# Questions at the Ala28–Ser42 face: a nanobody against a winged helix-turn-helix domain

Only one phenylalanine lies in this binding site, among small alanines, a few polar residues and several positive charges. The target is a winged helix-turn-helix domain-containing protein from Gilvibacter, possibly one domain of a longer chain; many proteins with this fold bind DNA.

Target sequence: MSLEIKSRIWIEKDGQTLLGHGRVQLLAAIEATGSLSAAAKSISLSYKKAWRLLDEMNTTAATPLVVTSVGGKDGGGAQLTEAGTQIVASFNHIRSECDKLLDQLSKQLPPA

Starting nanobody, the first reference: EVQLVESGGGLVQAGGSLRLSCVASGIIDSDDVLAWYRQPPGNERDWVATIINDGTAYADSVKGRFTVSRDNAKNTLYLQMNSLEPEDTATYYCWDYFRRIWGQGTLVTVSS

In silico complex, binder last:
Amino acid sequence: MSLEIKSRIWIEKDGQTLLGHGRVQLLAAIEATGSLSAAAKSISLSYKKAWRLLDEMNTTAATPLVVTSVGGKDGGGAQLTEAGTQIVASFNHIRSECDKLLDQLSKQLPPA
Amino acid sequence: EVQLVESGGGLVQAGGSLRLSCVASGIIDSDDVLAWYRQPPGNERDWVATIINDGTAYADSVKGRFTVSRDNAKNTLYLQMNSLEPEDTATYYCWDYFRRIWGQGTLVTVSS
Repeated sequence: MSLEIKSRIWIEKDGQTLLGHGRVQLLAAIEATGSLSAAAKSISLSYKKAWRLLDEMNTTAATPLVVTSVGGKDGGGAQLTEAGTQIVASFNHIRSECDKLLDQLSKQLPPA
Repeated sequence: EVQLVESGGGLVQAGGSLRLSCVASGIIDSDDVLAWYRQPPGNERDWVATIINDGTAYADSVKGRFTVSRDNAKNTLYLQMNSLEPEDTATYYCWDYFRRIWGQGTLVTVSS
């Protein structure tokens, strides 16, 4: 039996949330599906909320993280930009390093 | 580094059942969002089912026939597939939304 330290991490720019667990999941869903509508459905998020999160990320970031296209045969498309791919990769790396540190620190907790 | 490995695919007659497994090589946080996708021969990868904590979501085409679940103690995601139809023939992949990693896939063939 062992105790585990848990954490939540997010990135802010100028006091505004840029990226966190939920927004990373949305970006990953866009990468997997190629569509904002399909992405939202796959993570139980309304289209309206998914659009709002995407808009907030793109407005907060120095350059857009996601580009969208008007609908066609398959509906509207969405994909990560190079900046979007890079920031998601950076977030994942940081989370992994934090998890490693927290695993080490968990071993220092007294028995409960 | 987490890796995802799917298993349990095979040949089954229409109306039959299969249970797919996706085993993670590392610890998966209970808050992670995991999903099953499938790629029919010659087609794009389609979303099947997602599990988030206590919730699940399903594509309309599989609702009522497929059940996604997980065993956190074994770092394993499952897909129980019942009442299989030839249209369910595909390579099935698991996807980790946070880490943005795919498994290698397991082939399911449903014969008429």

That phenylalanine is the target's Phe91. In the starting model the nanobody's Phe98 packs on it, while the nanobody's Trp95 and Tyr97 cover the target's Ala28. Nearby, the nanobody's Thr50 and Tyr97 reach the target's Ser42. Acidic Asp29 and Asp31 of the nanobody pair with the target's Arg95 and Arg8.

Every structure and every outcome below is computed; no experiment has checked any of them.

## 1. What does Y97Q do in the third binding loop?

Prediction: the mutant is far less likely to bind, by the model, so the reference stays unchanged. Tyr97 sits in CDR3, packing on the target's Gln25, Ala28, Ala29 and Ile43 and hydrogen-bonding to Ser42. With Gln97 the model finds no placement it trusts, so no new contacts can be read. A likely reason is that glutamine is polar but has no aromatic ring to cover the alanines.

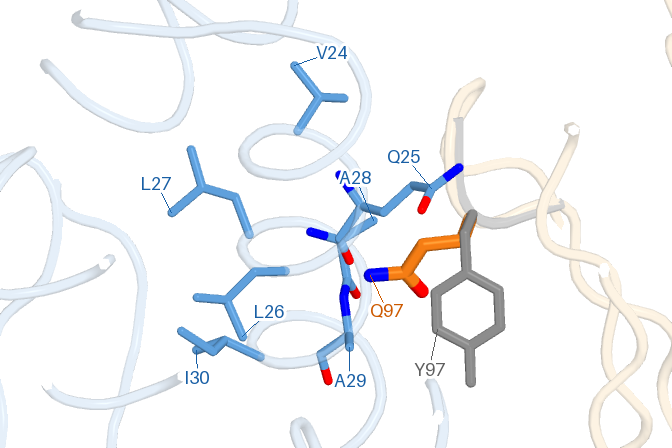
Close-up of Y97Q laid onto the earlier design's pose, with the old side chain gray, the new one orange and target residues, including Gln25, Ala28 and Ala29, blue. The close-ups each come from a single predicted structure, whose polar contacts are dashed; a bond that most other predictions lack is treated as absent in the text.

## 2. What follows from I52M together with D54G in CDR2?

Prediction: by the model, this mutant is more likely to bind, and both replacements carry forward into the reference. Ile52 packs on the target's Ile43; Met52 keeps that contact and adds Ser44, perhaps because its side chain is longer. Position 54 has no steady target contact before or after. Elsewhere, Thr50 stops packing on Ser42 and Tyr97 stops packing on Gln25. The two replacements arrive together, so neither can claim the gain.

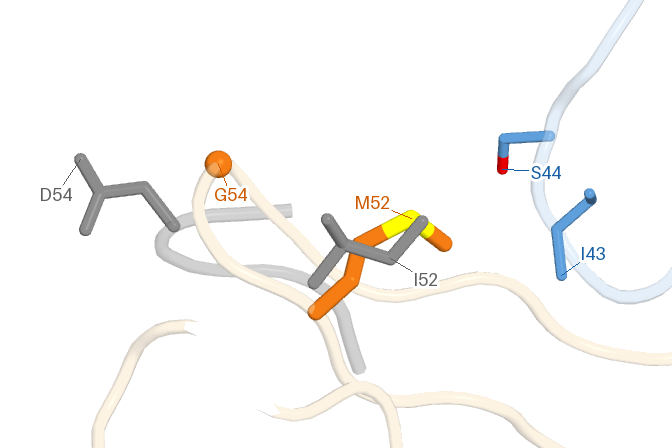
Close-up of I52M and D54G beside the target's Ile43 and Ser44.

## 3. Can positive charge serve at two positions, with M52K and Y97R?

Prediction: binding becomes far less likely, by the model, and the reference is kept. Before the change, Met52 packs on the target's Ile43 and Ser44, while Tyr97 covers Ala28, Ala29 and Ile43 and hydrogen-bonds to Ser42. Afterwards no reliable arrangement emerges. Charged side chains are probably a poor match for the alanines and isoleucine here, though the pair cannot show which replacement does more harm.

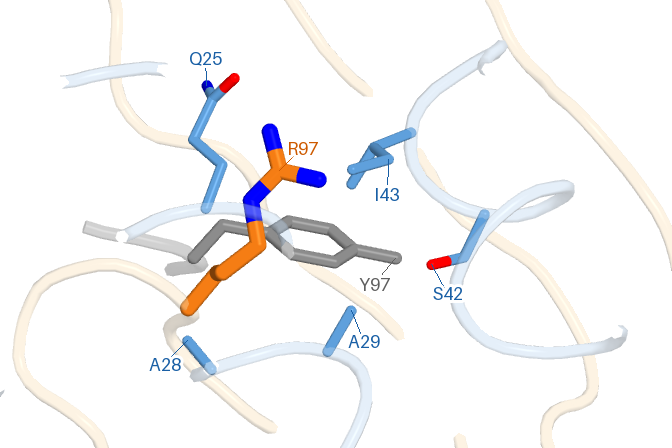
Close-up of Y97R near the target's Gln25, Ala28, Ala29, Ser42 and Ile43.

## 4. How does a smaller aromatic, W95F, sit in CDR3?

Prediction: the mutant is more likely to bind, by the model, and Phe95 joins the reference. Like Trp95 before it, Phe95 packs on the target's Ala28 and Ala32. Around it, the nanobody's Asp32 gains a hydrogen bond to His21, Val33 gains one from its backbone to Gln25, and Thr50 packs on Ser42 again. Perhaps the smaller ring covers the alanines well enough while letting its neighbors settle.

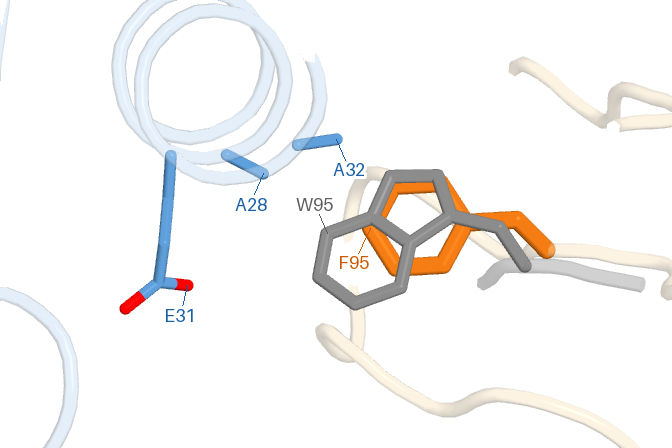
Close-up of W95F near the target's Ala28, Glu31 and Ala32.

## 5. Does position 50 accept a greasy side chain, T50L?

Prediction: far less likely to bind, by the model; the reference does not change. Thr50, in CDR2, packs on the target's Ser42 and hydrogen-bonds to its backbone. Leu50 leaves the model without a dependable pose. Its side chain cannot form a hydrogen bond, which plausibly explains the drop.

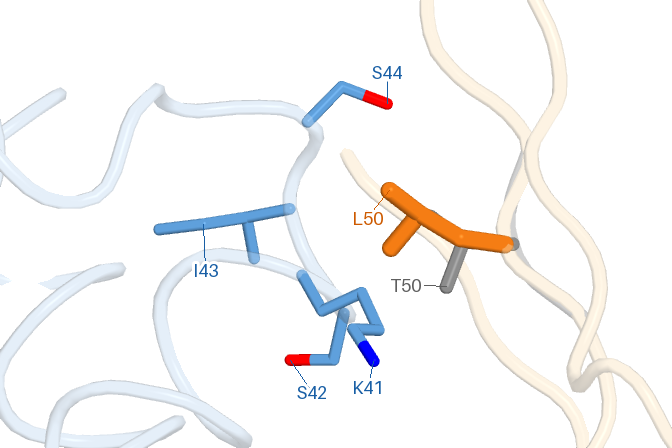
Close-up of T50L laid onto the earlier design's pose, near the target's Lys41, Ser42, Ile43 and Ser44.

## 6. What if V33Y accompanies T50L?

Prediction: the double mutant is, by the model, far less likely to bind than the reference, which stands. Val33, in CDR1, packs on the target's Gln25 and hydrogen-bonds to it through its backbone; Thr50 holds Ser42 as before. No trustworthy pose appears for either new side chain. Since T50L alone fares just as poorly, the likely culprit is again the missing polar group at position 50, and the effect of V33Y stays unknown.

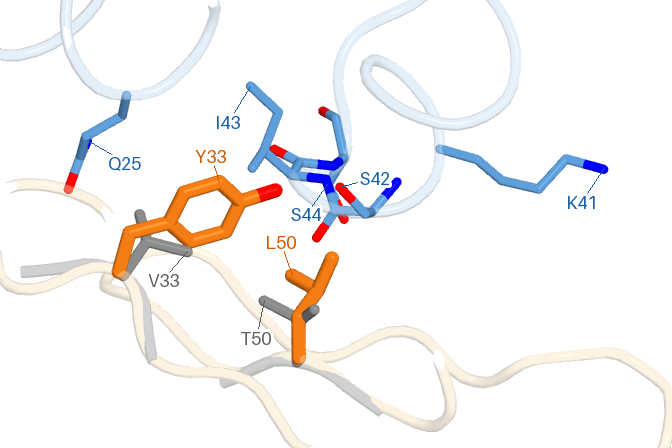
Close-up of V33Y and T50L laid onto the earlier design's pose, near target residues including Gln25, Ser42 and Ile43.

## 7. How does Y97Q fare on the updated reference?

Prediction: with Met52, Gly54 and Phe95 in place, this mutant is still far less likely to bind, by the model, and the reference is retained. Tyr97 again packs on the target's Gln25, Ala28, Ala29 and Ile43 and hydrogen-bonds to Ser42. Gln97 again yields no pose worth trusting. The same inference holds: glutamine brings polarity without an aromatic face.

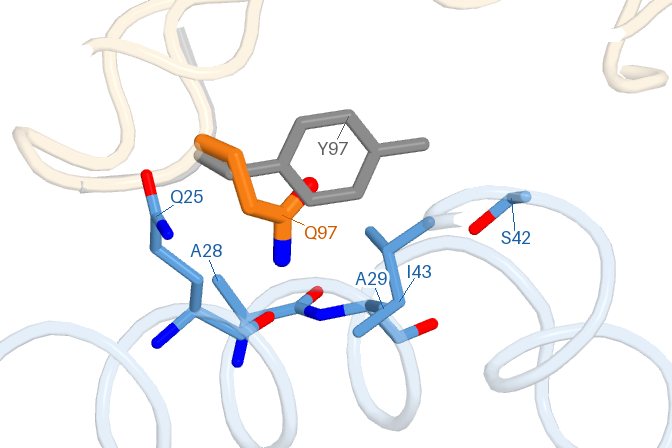
Close-up of Y97Q laid onto the earlier design's pose, near the target's Gln25, Ala28, Ala29, Ser42 and Ile43.

## 8. Can a smaller ring do the job, in Y97H with D29Q?

Prediction: by the model, the chance of binding falls far below that of the reference, which remains. His97 still packs on the target's Gln25, Ala29 and Ile43 but loses Ala28 and the hydrogen bond to Ser42. In CDR1, Asp29 has no steady contact in the reference, and Gln29 makes only a marginal one with Arg95 and Asp99. The lost contacts at position 97 may explain much of the fall, although D29Q is not tested alone.

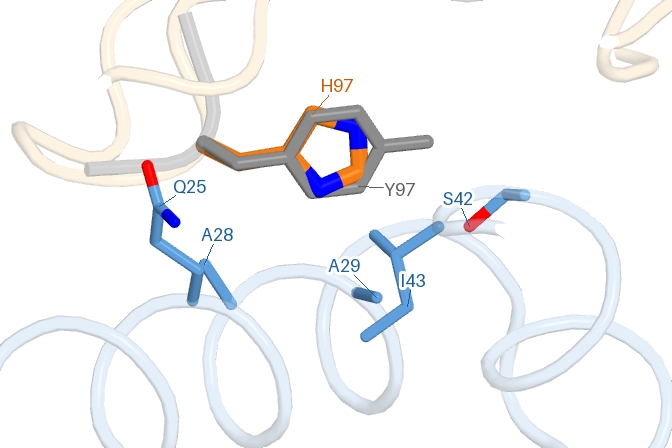
Close-up of Y97H near the target's Gln25, Ala28, Ala29, Ser42 and Ile43.

## 9. What do F95V and Y97F do together?

Prediction: the model rates this pair far less likely to bind, and the reference holds. Phe97 packs on the target's Gln25, Ala28, Ala29, Ser42 and Ile43, yet the hydrogen bond to Ser42 is gone. Val95 loses the packing on Ala28 and Ala32 that Phe95 supplies. The nanobody's Tyr37 also leaves Ala32, while Val33 gains Ile43. Less aromatic cover and a missing hydroxyl could both contribute; this mutant cannot separate them.

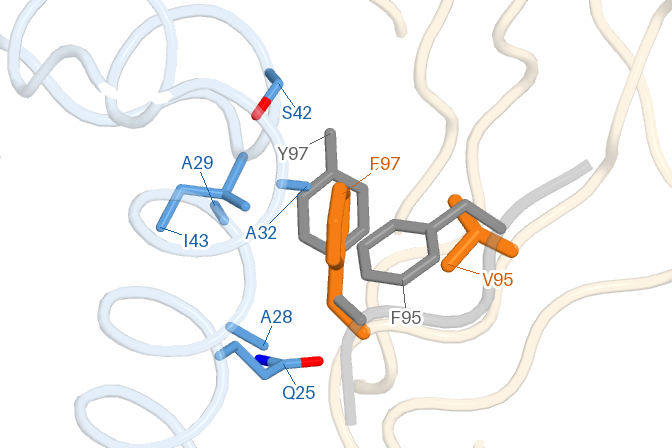
Close-up of Y97F and F95V near target residues including Ala28, Ala32, Ser42 and Ile43.

## 10. Does one extra carbon matter, in D32E?

Prediction: the mutant is about as likely to bind as the reference, by the model, and is not carried forward. Asp32, in CDR1, hydrogen-bonds to the target's His21; Glu32 has no steady contact. Val33 loses its backbone hydrogen bond to Gln25, and Phe98 its packing there. In return, the nanobody's Asp29 forms a salt bridge with Lys6, which may offset the losses.

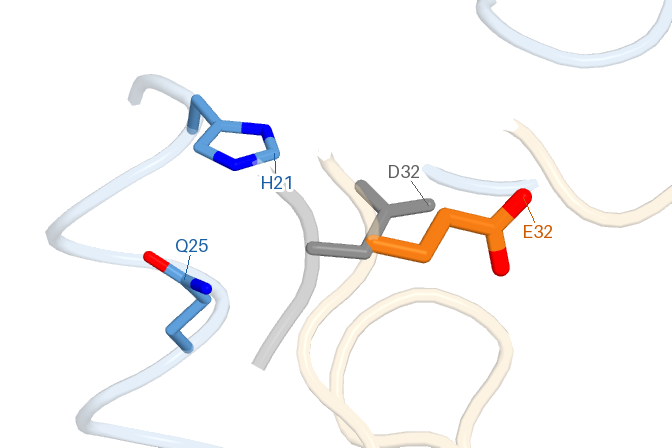
Close-up of D32E near the target's His21 and Gln25.

## 11. What does Tyr97's hydroxyl contribute, judged by Y97F alone?

Prediction: Y97F alone is far less likely to bind, by the model, leaving the reference in place. Tyr97 packs on the target's Gln25, Ala28, Ala29 and Ile43 and hydrogen-bonds to Ser42. For Phe97 the model offers no confident arrangement. Phenylalanine keeps the ring but lacks the hydroxyl, so the hydrogen bond to Ser42 probably matters alongside the packing.

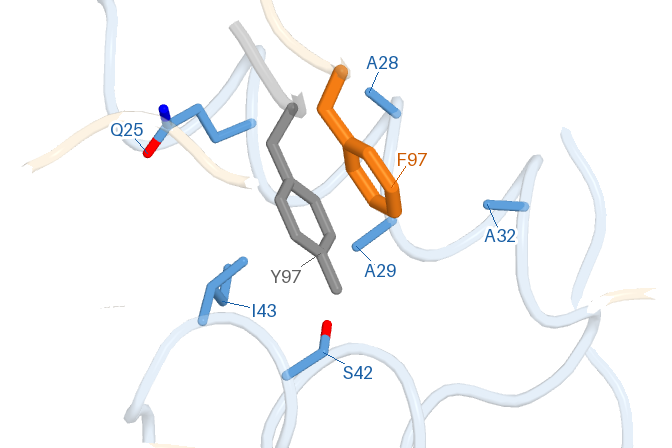
Close-up of Y97F near target residues including Gln25, Ala28, Ser42 and Ile43.

## 12. How do D32R and F98L change the Phe91 side?

Prediction: this mutant is less likely to bind, by the model, so the reference persists. Phe98, in CDR3, packs on the target's His21, Val24, Gln25, Phe91 and Arg95; Leu98 keeps only His21. Arg32 loses the hydrogen bond to His21, and Val33 its backbone bond to Gln25. Losing the aromatic ring at position 98 is a plausible cause, but D32R may share it.

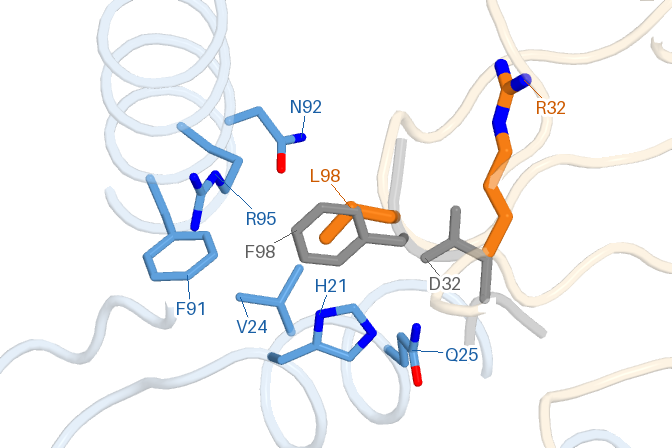
Close-up of F98L and D32R near target residues including His21, Phe91 and Arg95.

## 13. What do T50R and F95V do as a pair?

Prediction: binding is far less likely, by the model, and the reference is unaltered. Thr50 holds the target's Ser42 by packing and a hydrogen bond to its backbone, while Phe95 packs on Ala28 and Ala32. Neither new side chain gets a reliable pose. Arginine can hydrogen-bond, but it is large and positive with the target's Lys41 nearby, a possible reason for the fall; F95V may add to it.

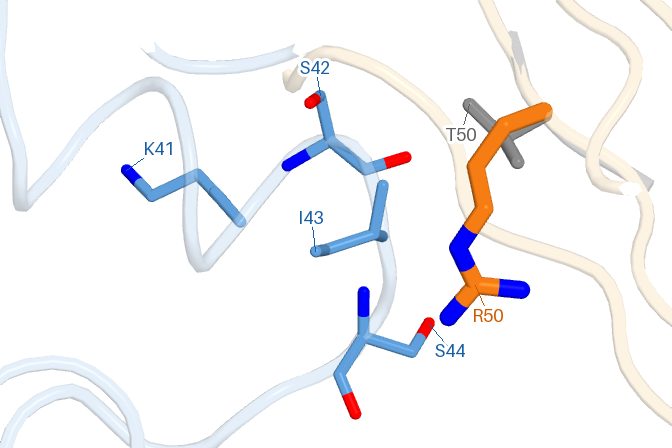
Close-up of T50R laid onto the earlier design's pose, near the target's Lys41, Ser42, Ile43 and Ser44.

## 14. Does a negative charge suit position 97, in Y97E?

Prediction: far less likely to bind than the reference, by the model, which therefore stays. Tyr97's packing on the target's Gln25, Ala28, Ala29 and Ile43, and its hydrogen bond to Ser42, give way to no confident pose. Glutamate probably fails because it is charged and lacks a ring to lie against these mostly nonpolar residues.

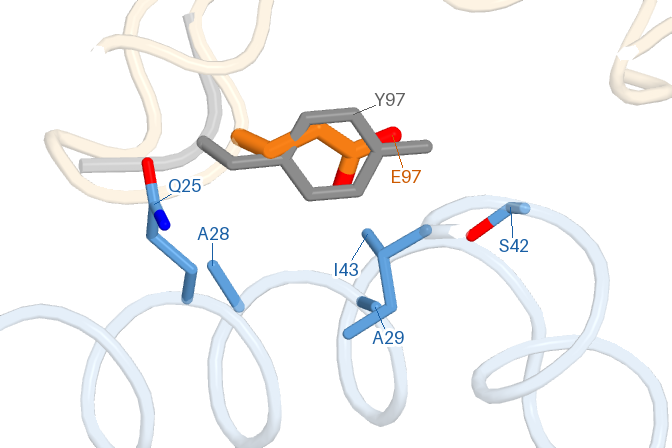
Close-up of Y97E laid onto the earlier design's pose, near the target's Gln25, Ala28, Ala29, Ser42 and Ile43.

## 15. What does a small amide do at position 50, in T50N?

Prediction: the mutant is more likely to bind, by the model, and Asn50 enters the reference. Asn50 keeps Thr50's hydrogen bond to the backbone of the target's Ser42 and adds one to Ser44, though it no longer packs on Ser42. Val33 now also packs on Ile43, and Tyr97 packs on Ser42 and hydrogen-bonds to its backbone. The small, polar amide probably helps by serving two partners.

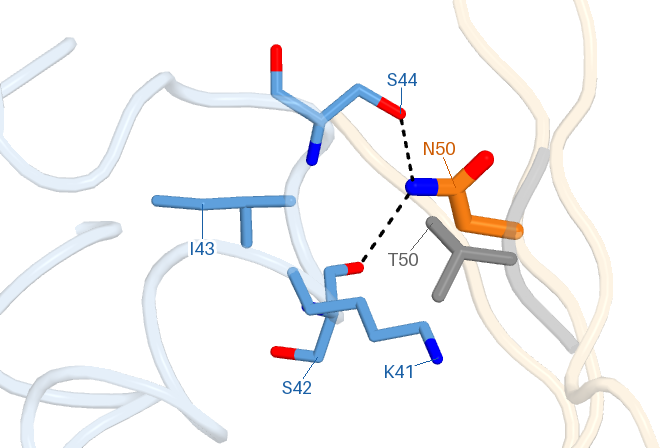
Close-up of T50N near the target's Lys41, Ser42, Ile43 and Ser44.

## 16. Do the conservative changes I27V and D31E shift anything in CDR1?

Prediction: by the model, the mutant and the reference are about equally likely to bind, and neither replacement is adopted. Ile27 packs on the target's Glu4, a contact the smaller Val27 loses. Glu31 keeps Asp31's salt bridge with Arg8, as its matching negative charge would suggest.

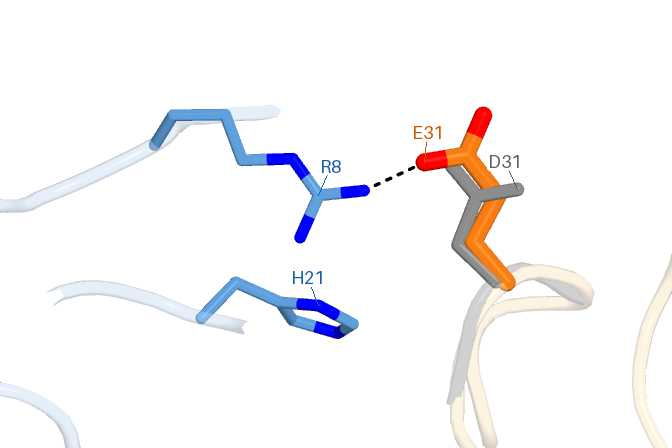
Close-up of D31E near the target's Arg8 and His21.

## Which design stands at the end?

The best design is the reference after T50N, carrying I52M, D54G, W95F and T50N. By the model, it is far more likely to bind than the starting nanobody.

Final sequence: EVQLVESGGGLVQAGGSLRLSCVASGIIDSDDVLAWYRQPPGNERDWVANIMNGGTAYADSVKGRFTVSRDNAKNTLYLQMNSLEPEDTATYYCFDYFRRIWGQGTLVTVSS

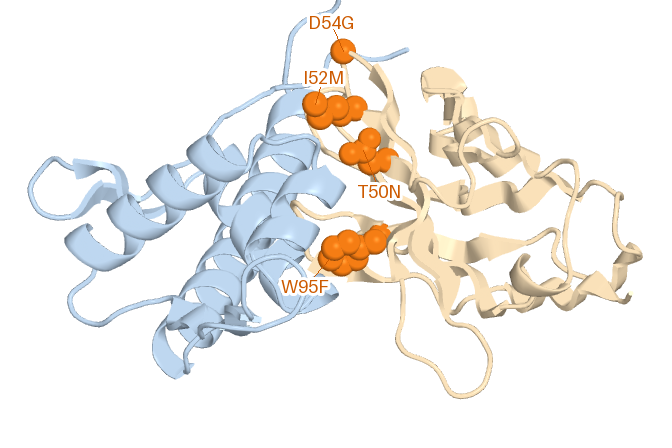
The whole final complex, with the target pale blue, the binder pale orange and the side chains that differ from the start shown as orange spheres.

## What does this target want from a binder?

The predictions favor a tyrosine at binder position 97 above all. It covers the target's Gln25, Ala28, Ala29 and Ile43 while hydrogen-bonding to Ser42. Phenylalanine lacks the hydroxyl, glutamine and glutamate lack the ring, and all three fare far worse alone. Histidine and arginine fare no better, though each is tried with a partner.

Position 50 favors a small polar side chain that can reach the backbone of the target's Ser42. Threonine does this, and asparagine also reaches Ser44. Leucine is best avoided; arginine looks unpromising too, but is seen only beside F95V.

At position 95, phenylalanine is preferred to tryptophan against the target's Ala28 and Ala32. Valine appears only in poor pairs, so its own cost is uncertain. An aromatic at position 98 suits the patch around the target's Phe91 and Arg95, with similar doubt about leucine. Methionine at position 52 reaches Ile43 and Ser44, but its benefit cannot be separated from that of Gly54.

In CDR1, an acid at position 31 suits the target's Arg8, and aspartate or glutamate serves about equally. Position 32 also tolerates either acid. The broad lesson is to pair aromatic cover over the alanines with small, well-placed polar groups at Ser42, and to keep charge away from the center of that surface.